Scientist: The target is a DUF4219 domain-containing protein from the wheat stem rust fungus, Puccinia graminis f. sp. tritici, possibly just one domain of it. The binder is an 87-residue helical miniprotein.

Target sequence: MEHGNMSGTEKSDTPASNGVPILDGSNYTNWHSRMFIYLRGKKLWKCCTEPVAEDATDAQKEAYIESGDKAIAIITSRLDP

Starting binder: MLKKFKKFVKKLKNLIKLKGKKVNKYEGEIDNLAEKVEKEMKEVMKKLGFSEKEAEKIGKKLNIAKNAKEPHEFISAILDIIKIVMQ

Here is the predicted structure of the unmutated complex.
């Protein structure tokens, strides 16, 4: 198996560049784990689970909305090819 | 089951797209389209054979997603729906 990894960076069979597979009815645990890791690494997970801070400035509110839009786009891209 | 699952996912993507497009459109039209998609998703759930308990849970989450005002409400509801459908 190492030979596949060595030459292959065999990305033709892997999920998109964010490492999250397409959701397919049988891979939820893998999909969710990778989605969580990816969104957290991009600092997008908080907007998925927490409201905007009560004392947020207008700029912070705008960033929060933008983060939500990004998270939505990422999730959507991995629901269907 | 795979074909029915793909139909459900397509409807879910449509709901997500409608919510994401409201920035430059009046909200009433978008809300009406979202209600139509929600009804279609409920019909697909019946055809997929979800239990009444599962369908009720998904329906509550769909209503939360439809009425969400902030990203966290919408996204968490969508993720919960995916979890319920996939388990």
């Amino acid at each position: 198996m190492e030979h596949g990894n060595m030459s292959g960076t065999e990305k033709s069979d892997t999920p998109a560049s964010n490492g999250v597979p397409i959701l397919d009815g049988s891979n939820y645990t893998n999909w969710h784990s990778r989605m969580f890791i990816y969104l957290r690494g991009k600092k997008l997970w908080k907007c998925c689970t927490e409201p905007v801070a009560e004392d947020a400035t207008d700029a912070q509110k705008e960033a929060y909305i933008e983060s939500g839009d990004k998270a939505i786009a990422i999730i959507t891209s991995r629901l269907d090819p | 089951m795979l074909k029915k699952f793909k139909k459900f996912v397509k409807k879910l993507k449509n709901l997500i797209k409608l919510k994401g497009k409201k920035v430059n459109k009046y909200e009433g039209e978008i809300d009406n389209l979202a209600e139509k998609v929600e009804k279609e998703m409920k019909e697909v759930m019946k055809k997929l054979g979800f239990s009444e308990k599962e369908a009720e849970k998904i329906g509550k989450k769909l209503n939360i997603a439809k009425n969400a005002k902030e990203p966290h409400e919408f996204i968490s509801a969508i993720l919960d729906i995916i979890k319920i459908v996939m388990q």

Where is the site?

Colleague: It spans target helices and loops, including Leu23, Tyr28, Trp31, the stretch from Cys47 to Pro51, and the face from Tyr64 to Asp80. The binder meets it with helices 1 and 4. All structures and effects here are predictions, with no binding measurements behind them.

Scientist: What happens with K4E, G20M, L79F and I82L?

Colleague: The modelled interface improves, making this the current lead. On helix 4, Phe79 keeps leucine's contacts with target Trp31 and Trp45 and adds target His32 and Ile75, plausibly because a broad ring suits aromatic neighbours. Leu82 retains target Leu23, Tyr28 and Trp31 and adds target Leu79. On helix 1, Met20 reaches target Asp69 and Ile72, which glycine does not, while position 4 stays uninvolved. No single mutation can take the credit.

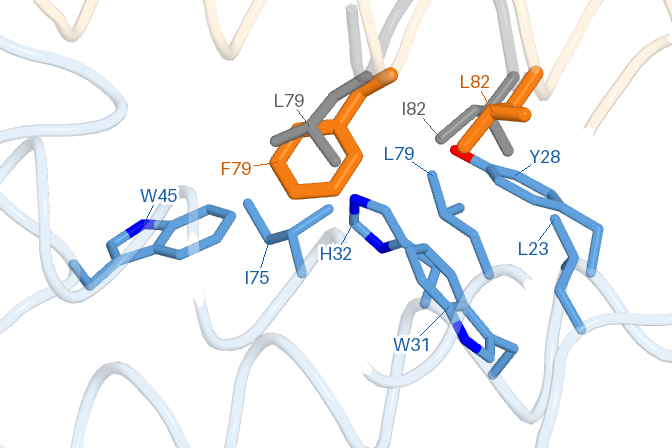
L79F and I82L near target Tyr28, Trp31 and His32, with old side chains gray, new ones orange and target residues blue. In every panel, a dashed line is a polar contact in that particular model; the text goes by what most predictions agree on, which may be fewer bonds.

Scientist: And V37I with L48E, in helix 2?

Colleague: The modelled interface improves, and both carry forward. Neither position holds a steady target contact, before or after. Elsewhere, binder Lys22 gains a salt bridge to target Asp69, and the Ile75 residues of the two chains separate. The contacts leave the cause unclear.

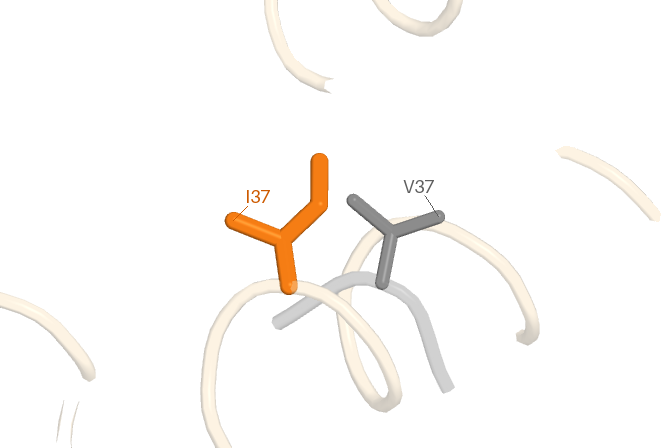
V37I, with the old binder overlaid on the new pose and no target residue near enough to draw.

Scientist: What about L2K and I75K?

Colleague: The modelled interface deteriorates sharply, with no reliable pose. In the lead, Leu2 on helix 1 makes no steady contact, but Ile75 on helix 4 rests against target Cys48 and Ile72. Burying a charge in that nonpolar spot is the likelier problem.

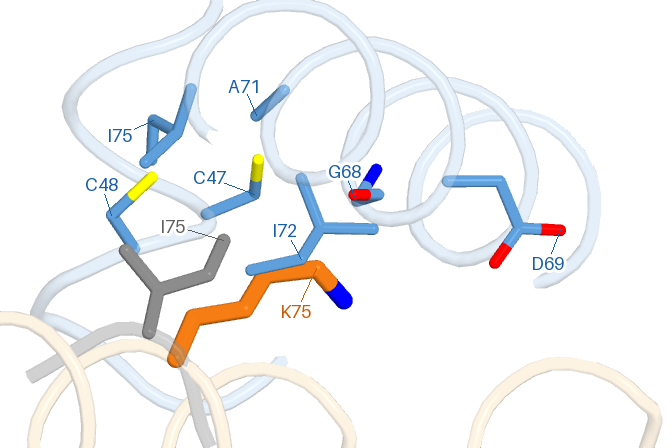
I75K near target Cys48, Ile72 and Ile75.

Scientist: How do E35D, H72M and F74L fare?

Colleague: Together they improve the modelled interface and give a new lead. Position 35 stays off the target. On helix 4, Met72 keeps histidine's backbone hydrogen bond to target Cys47 and its packing from Cys48 to Pro51, while Leu74 only grazes target Ile72, where phenylalanine packs. The pose shifts, bringing binder Lys6 and Val9 onto target Thr76, and Lys13 onto target Asp69. That reseating of helix 1 may explain the gain.

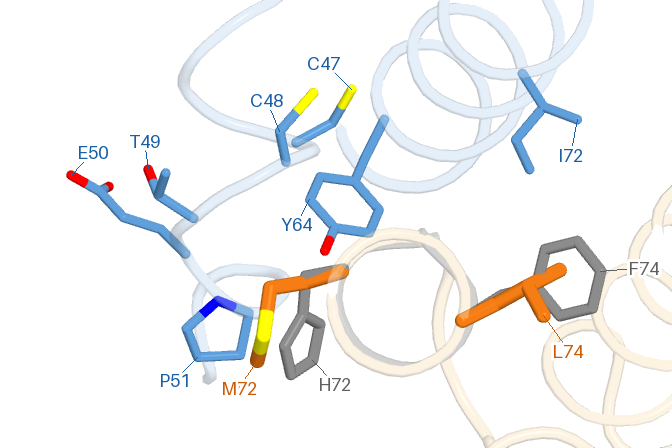
H72M and F74L beside target Cys47 to Pro51 and Ile72.

Scientist: Next, F5L, F79Y and K83R?

Colleague: A large deterioration of the modelled interface follows, leaving the pose uncertain. The lead's Phe5, on helix 1, touches target Leu79, and its Lys83, on helix 4, lies against target Tyr28. Its Phe79 nestles among target Trp31, His32 and Ile75, where an added hydroxyl might lack room, though the other mutations could contribute.

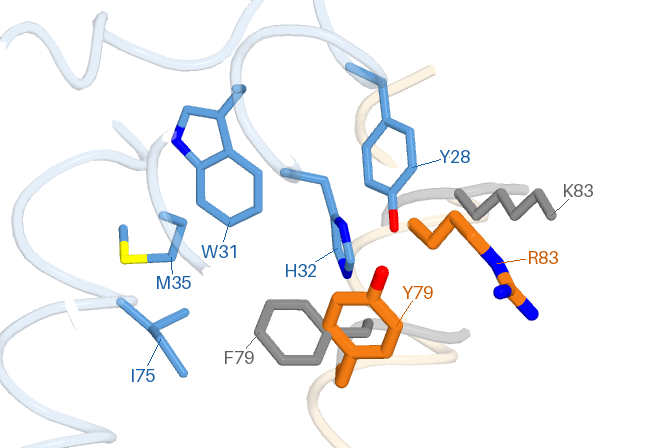
F79Y and K83R near target Tyr28, Trp31 and His32, overlaid on the lead's pose.

Scientist: What of K10R, K13R, K17R and M20Q, all on helix 1?

Colleague: The modelled interface holds about level, so the lead stays. Position 10 still just brushes target Thr76. Arg13 loses lysine's salt bridge to target Asp69, while Arg17 keeps its own and adds target Glu62 and Glu66. Gln20 retains only target Ile65, whereas methionine also covers Val52, Lys61 and Tyr64. The extra charge pairing may offset the lost packing.

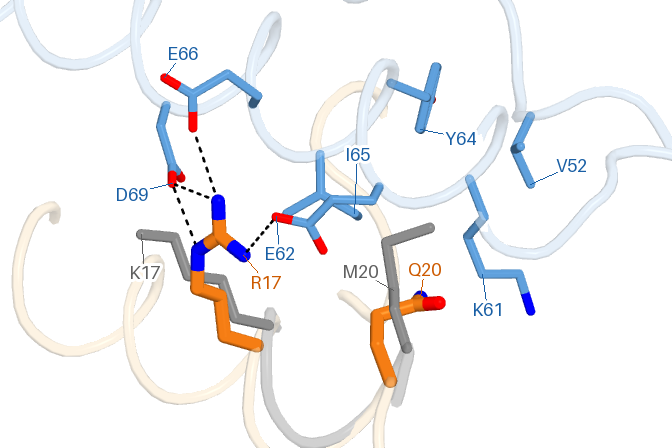
K17R and M20Q near target Glu62, Ile65, Glu66 and Asp69.

Scientist: And E70Y with L74F?

Colleague: The modelled interface deteriorates markedly. Binder Glu70, in the loop before helix 4, hydrogen-bonds to target Tyr64 and the Val52 backbone; tyrosine merely packs against them. Phe74 regains target Ile72, and the pose shifts. Since earlier leads carry Phe74, the missing hydrogen bonds seem the stronger suspect.

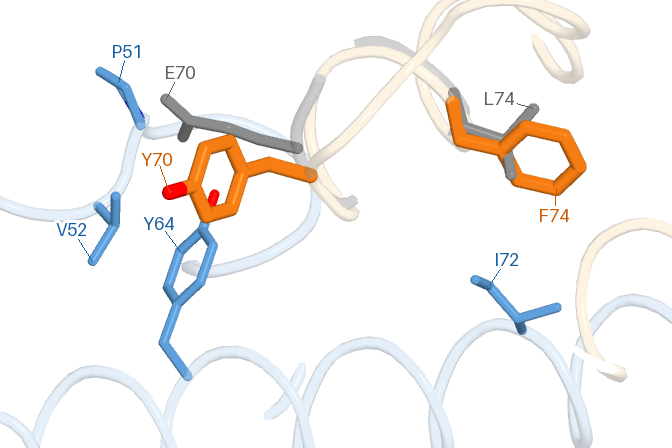
E70Y and L74F near target Val52, Tyr64 and Ile72.

Scientist: How about K13R, E70M, P71Y and I75Y?

Colleague: The modelled interface deteriorates severely, and no dependable pose emerges. On helix 4, the lead's Pro71 fits against target Tyr64 and Gly68, and its Ile75 against target Cys48, Ile72 and Ile75. Tyrosines probably overcrowd those spots. Methionine also cannot reproduce Glu70's side-chain hydrogen bonds, while Arg13 has already appeared without overall harm.

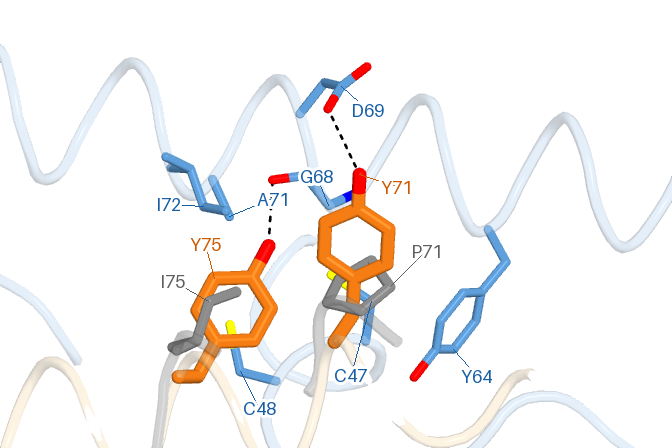
I75Y and P71Y near target Cys48, Tyr64, Gly68 and Ile72.

Scientist: What do L2H, F5Y and M20V do on helix 1?

Colleague: They make the modelled interface deteriorate steeply. The pose shifts, and His2 meets target Gly25, but Tyr5 loses phenylalanine's contact with target Leu79. Val20 touches target Ile72 instead of methionine's patch around Tyr64, perhaps being too short to reach it.

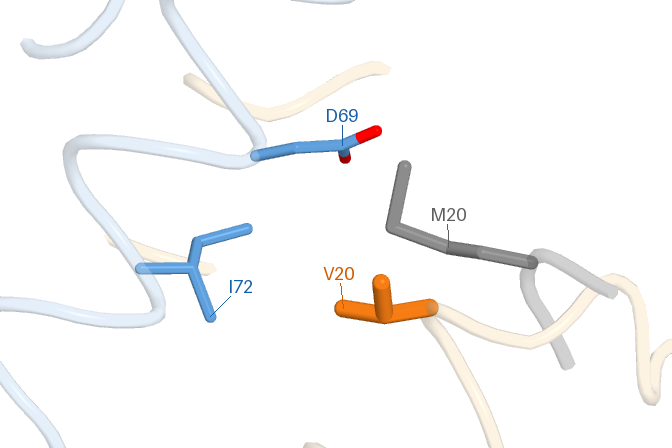
M20V near target Asp69 and Ile72, with the old binder overlaid on the new pose.

Scientist: And L82Y with K83L, on helix 4?

Colleague: Here the modelled interface deteriorates greatly, with no trustworthy placement. The lead's Leu82 sits among target Leu23, Tyr28, Trp31 and Leu79, a hydrophobic hollow that tyrosine may overfill. Replacing Lys83 could also disturb packing against target Tyr28.

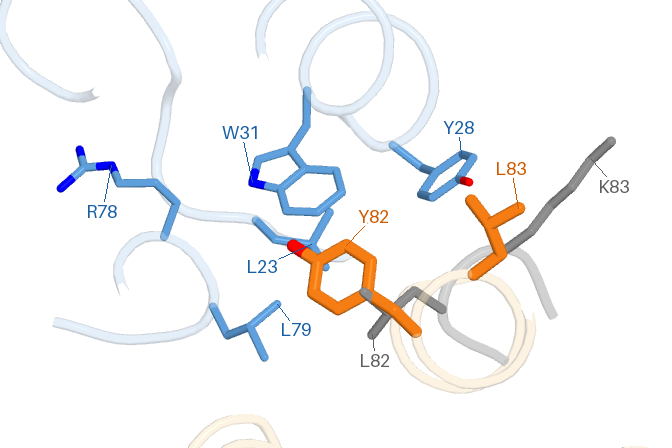
L82Y and K83L near target Leu23, Tyr28 and Trp31, overlaid on the lead's pose.

Scientist: What comes of P71L and F79H?

Colleague: A major deterioration of the modelled interface, and an unresolved pose. Leucine may be too bulky where proline approaches target Gly68. Histidine is smaller and more polar than phenylalanine, so it probably suits target Trp31 and Ile75 less well.

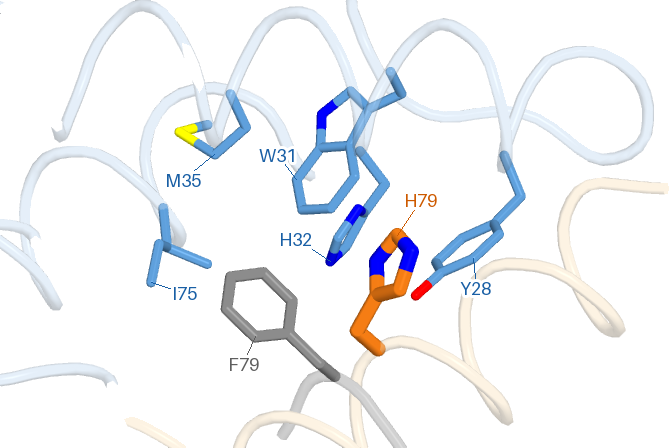
F79H near target Trp31, His32 and Ile75, overlaid on the lead's pose.

Scientist: How do L2K, K6N, K22H and M72R compare?

Colleague: The modelled interface deteriorates badly. Lys2 remains marginal, and Arg72 keeps methionine's contacts. In the loop after helix 1, His22 replaces a lysine close to target Lys61's like charge and hydrogen-bonds to target Asp69. However, Asn6 gives up lysine's salt bridge to target Asp80, and the shifted pose breaks binder Lys13's bridge to Asp69. Those losses may dominate.

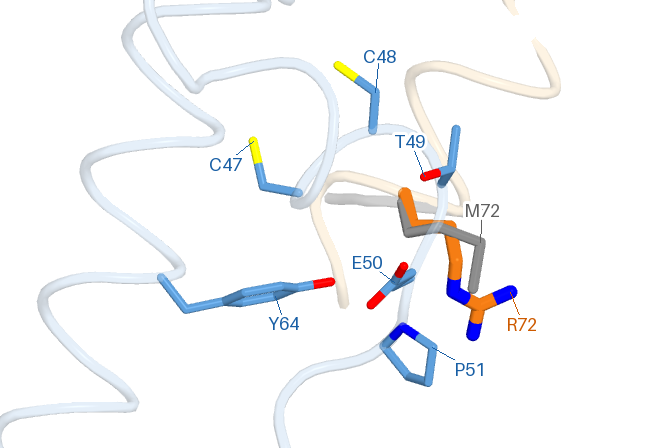
M72R beside target Cys47 to Pro51.

Scientist: What about M20G, E70N, M72E and F79I?

Colleague: Their modelled interface deteriorates substantially. Gly20 has no side chain to pack, and Asn70 loses glutamate's hydrogen bonds, probably through shorter reach. Glu72 keeps the bond to target Cys47 but loses Pro51. Ile79 retains only target Trp31. With contacts thinning in several places, the blame cannot be assigned.

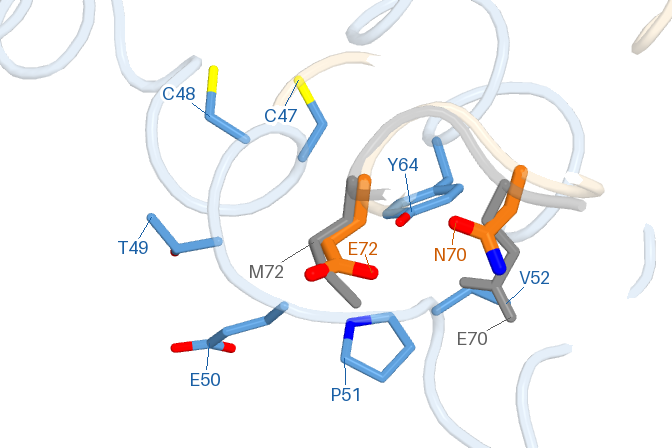
M72E and E70N near target Cys47, Pro51, Val52 and Tyr64.

Scientist: And K6Y with M72I?

Colleague: The modelled interface deteriorates considerably. Tyr6 still lies against target Thr76 but cannot form a salt bridge with Asp80. Ile72 on the binder keeps methionine's packing yet loses the backbone hydrogen bond to target Cys47, possibly because branching near the backbone hinders a close approach.

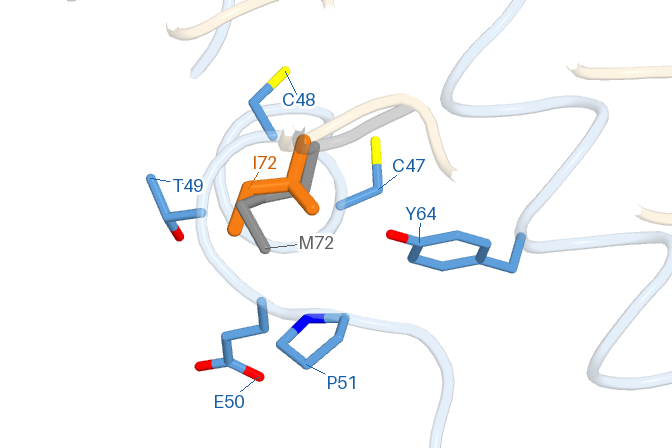
M72I beside target Cys47 to Pro51.

Scientist: What follows from K6L and M20E?

Colleague: A steep deterioration in the modelled interface. Leu6 loses target Thr76 and Asp80, only skimming target Leu79. Glu20 leaves methionine's patch and grazes target Asp69, a like charge, while binder Lys13 loses its salt bridge there. Making helix 1 less positive probably clashes with this acidic face.

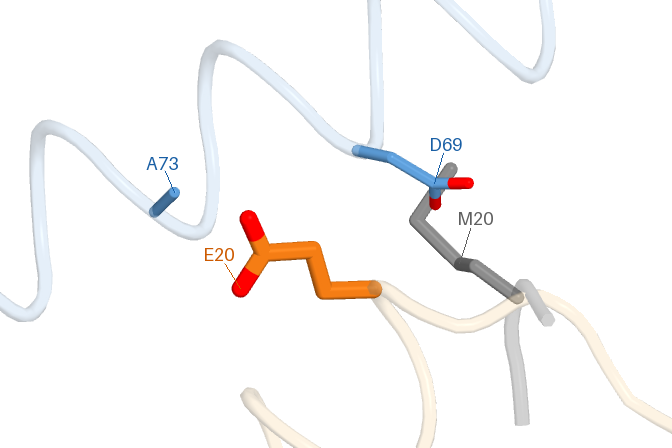
M20E near target Asp69 and Ala73, with the old binder overlaid on the new pose.

Scientist: How do L2F, P71G and L82I turn out?

Colleague: The modelled interface deteriorates heavily, and the pose moves. Phe2 gains target Asp24 and Gly25, but Gly71 loses proline's contacts with target Tyr64 and Gly68, and Ile82 loses target Trp31 and Leu79. New packing at the edge apparently cannot compensate for a looser helix 4.

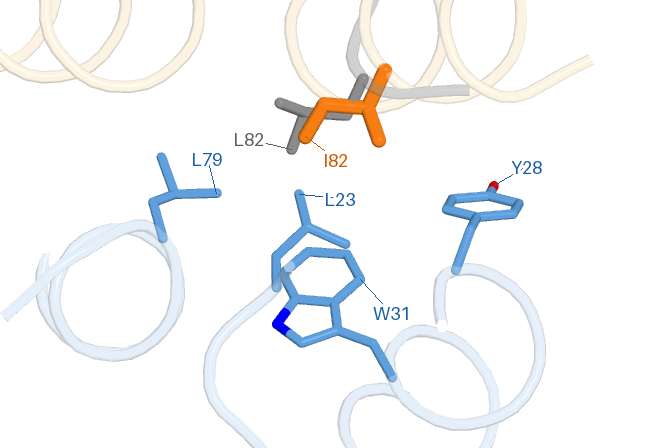
L82I near target Leu23, Tyr28, Trp31 and Leu79.

Scientist: And E70L, M72S, I75E and L82I?

Colleague: The modelled interface deteriorates drastically, with no credible pose. Leucine lacks Glu70's hydrogen-bonding group, serine offers target Cys48 to Pro51 little surface, and Glu75 puts a charge in a nonpolar spot. Any of these could matter, as could reshaping position 82.

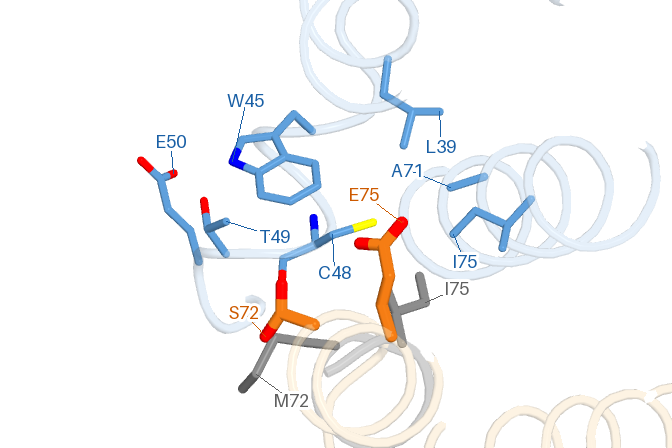
M72S and I75E near target Cys48, Thr49, Ala71 and Ile75.

Scientist: What about L2F, K17R and F79L?

Colleague: The modelled interface deteriorates sharply. Neither Phe2 nor Arg17 makes steady contact, so lysine's hold on target Ile65 and Asp69 is gone. Binder Leu79 keeps target Trp31 but loses His32, Ile75 and the backbone hydrogen bond to Tyr28. Arg17 pairs well in an earlier variant, so losing the ring seems the likelier cause.

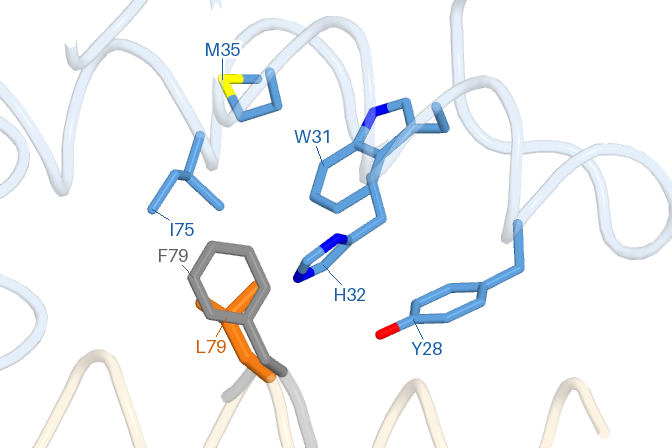
F79L near target Tyr28, Trp31, His32 and Ile75.

Scientist: Which design comes out best?

Colleague: The current lead, carrying K4E, G20M, E35D, V37I, L48E, H72M, F74L, L79F and I82L. Its modelled interface is confidently predicted and greatly improved over the start.

Final binder: MLKEFKKFVKKLKNLIKLKMKKVNKYEGEIDNLADKIEKEMKEVMKKEGFSEKEAEKIGKKLNIAKNAKEPMELISAIFDILKIVMQ

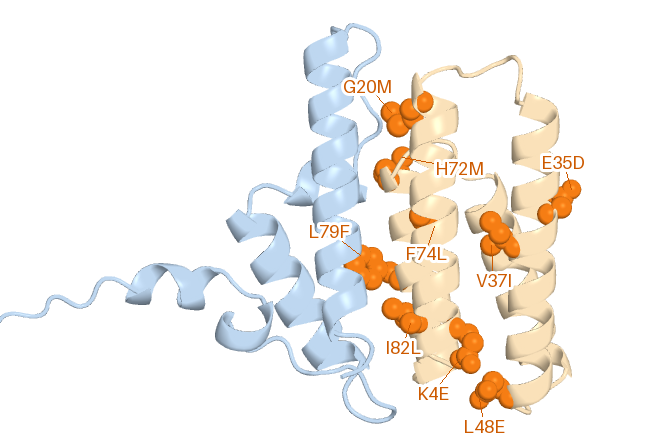
The final complex, with the target pale blue, the binder pale orange and side chains differing from the start as orange spheres.

Scientist: So what does this target want from a binder?

Colleague: The predictions favor well-fitted nonpolar side chains on helix 4: compact Pro71 against target Tyr64 and Gly68, Ile75 beside target Cys48 and Ile72, and Phe79 and Leu82 around target Trp31. Position 72 does well with methionine and a backbone hydrogen bond to target Cys47, while nearby Glu70 secures target Val52 and Tyr64.

On helix 1, they favor Phe5 against target Leu79 and positive charges at 6, 13 and 17, facing target Asp80 and Asp69. Position 20 suits a long, uncharged side chain, with methionine packing most widely.

Because the mutations come in groups, individual preferences remain inferences. Still, the predictions argue against charge at 75, extra bulk at 71, 75 or 82, replacing Glu70 or Phe79, removing the charge at 6, and a short or acidic residue at 20.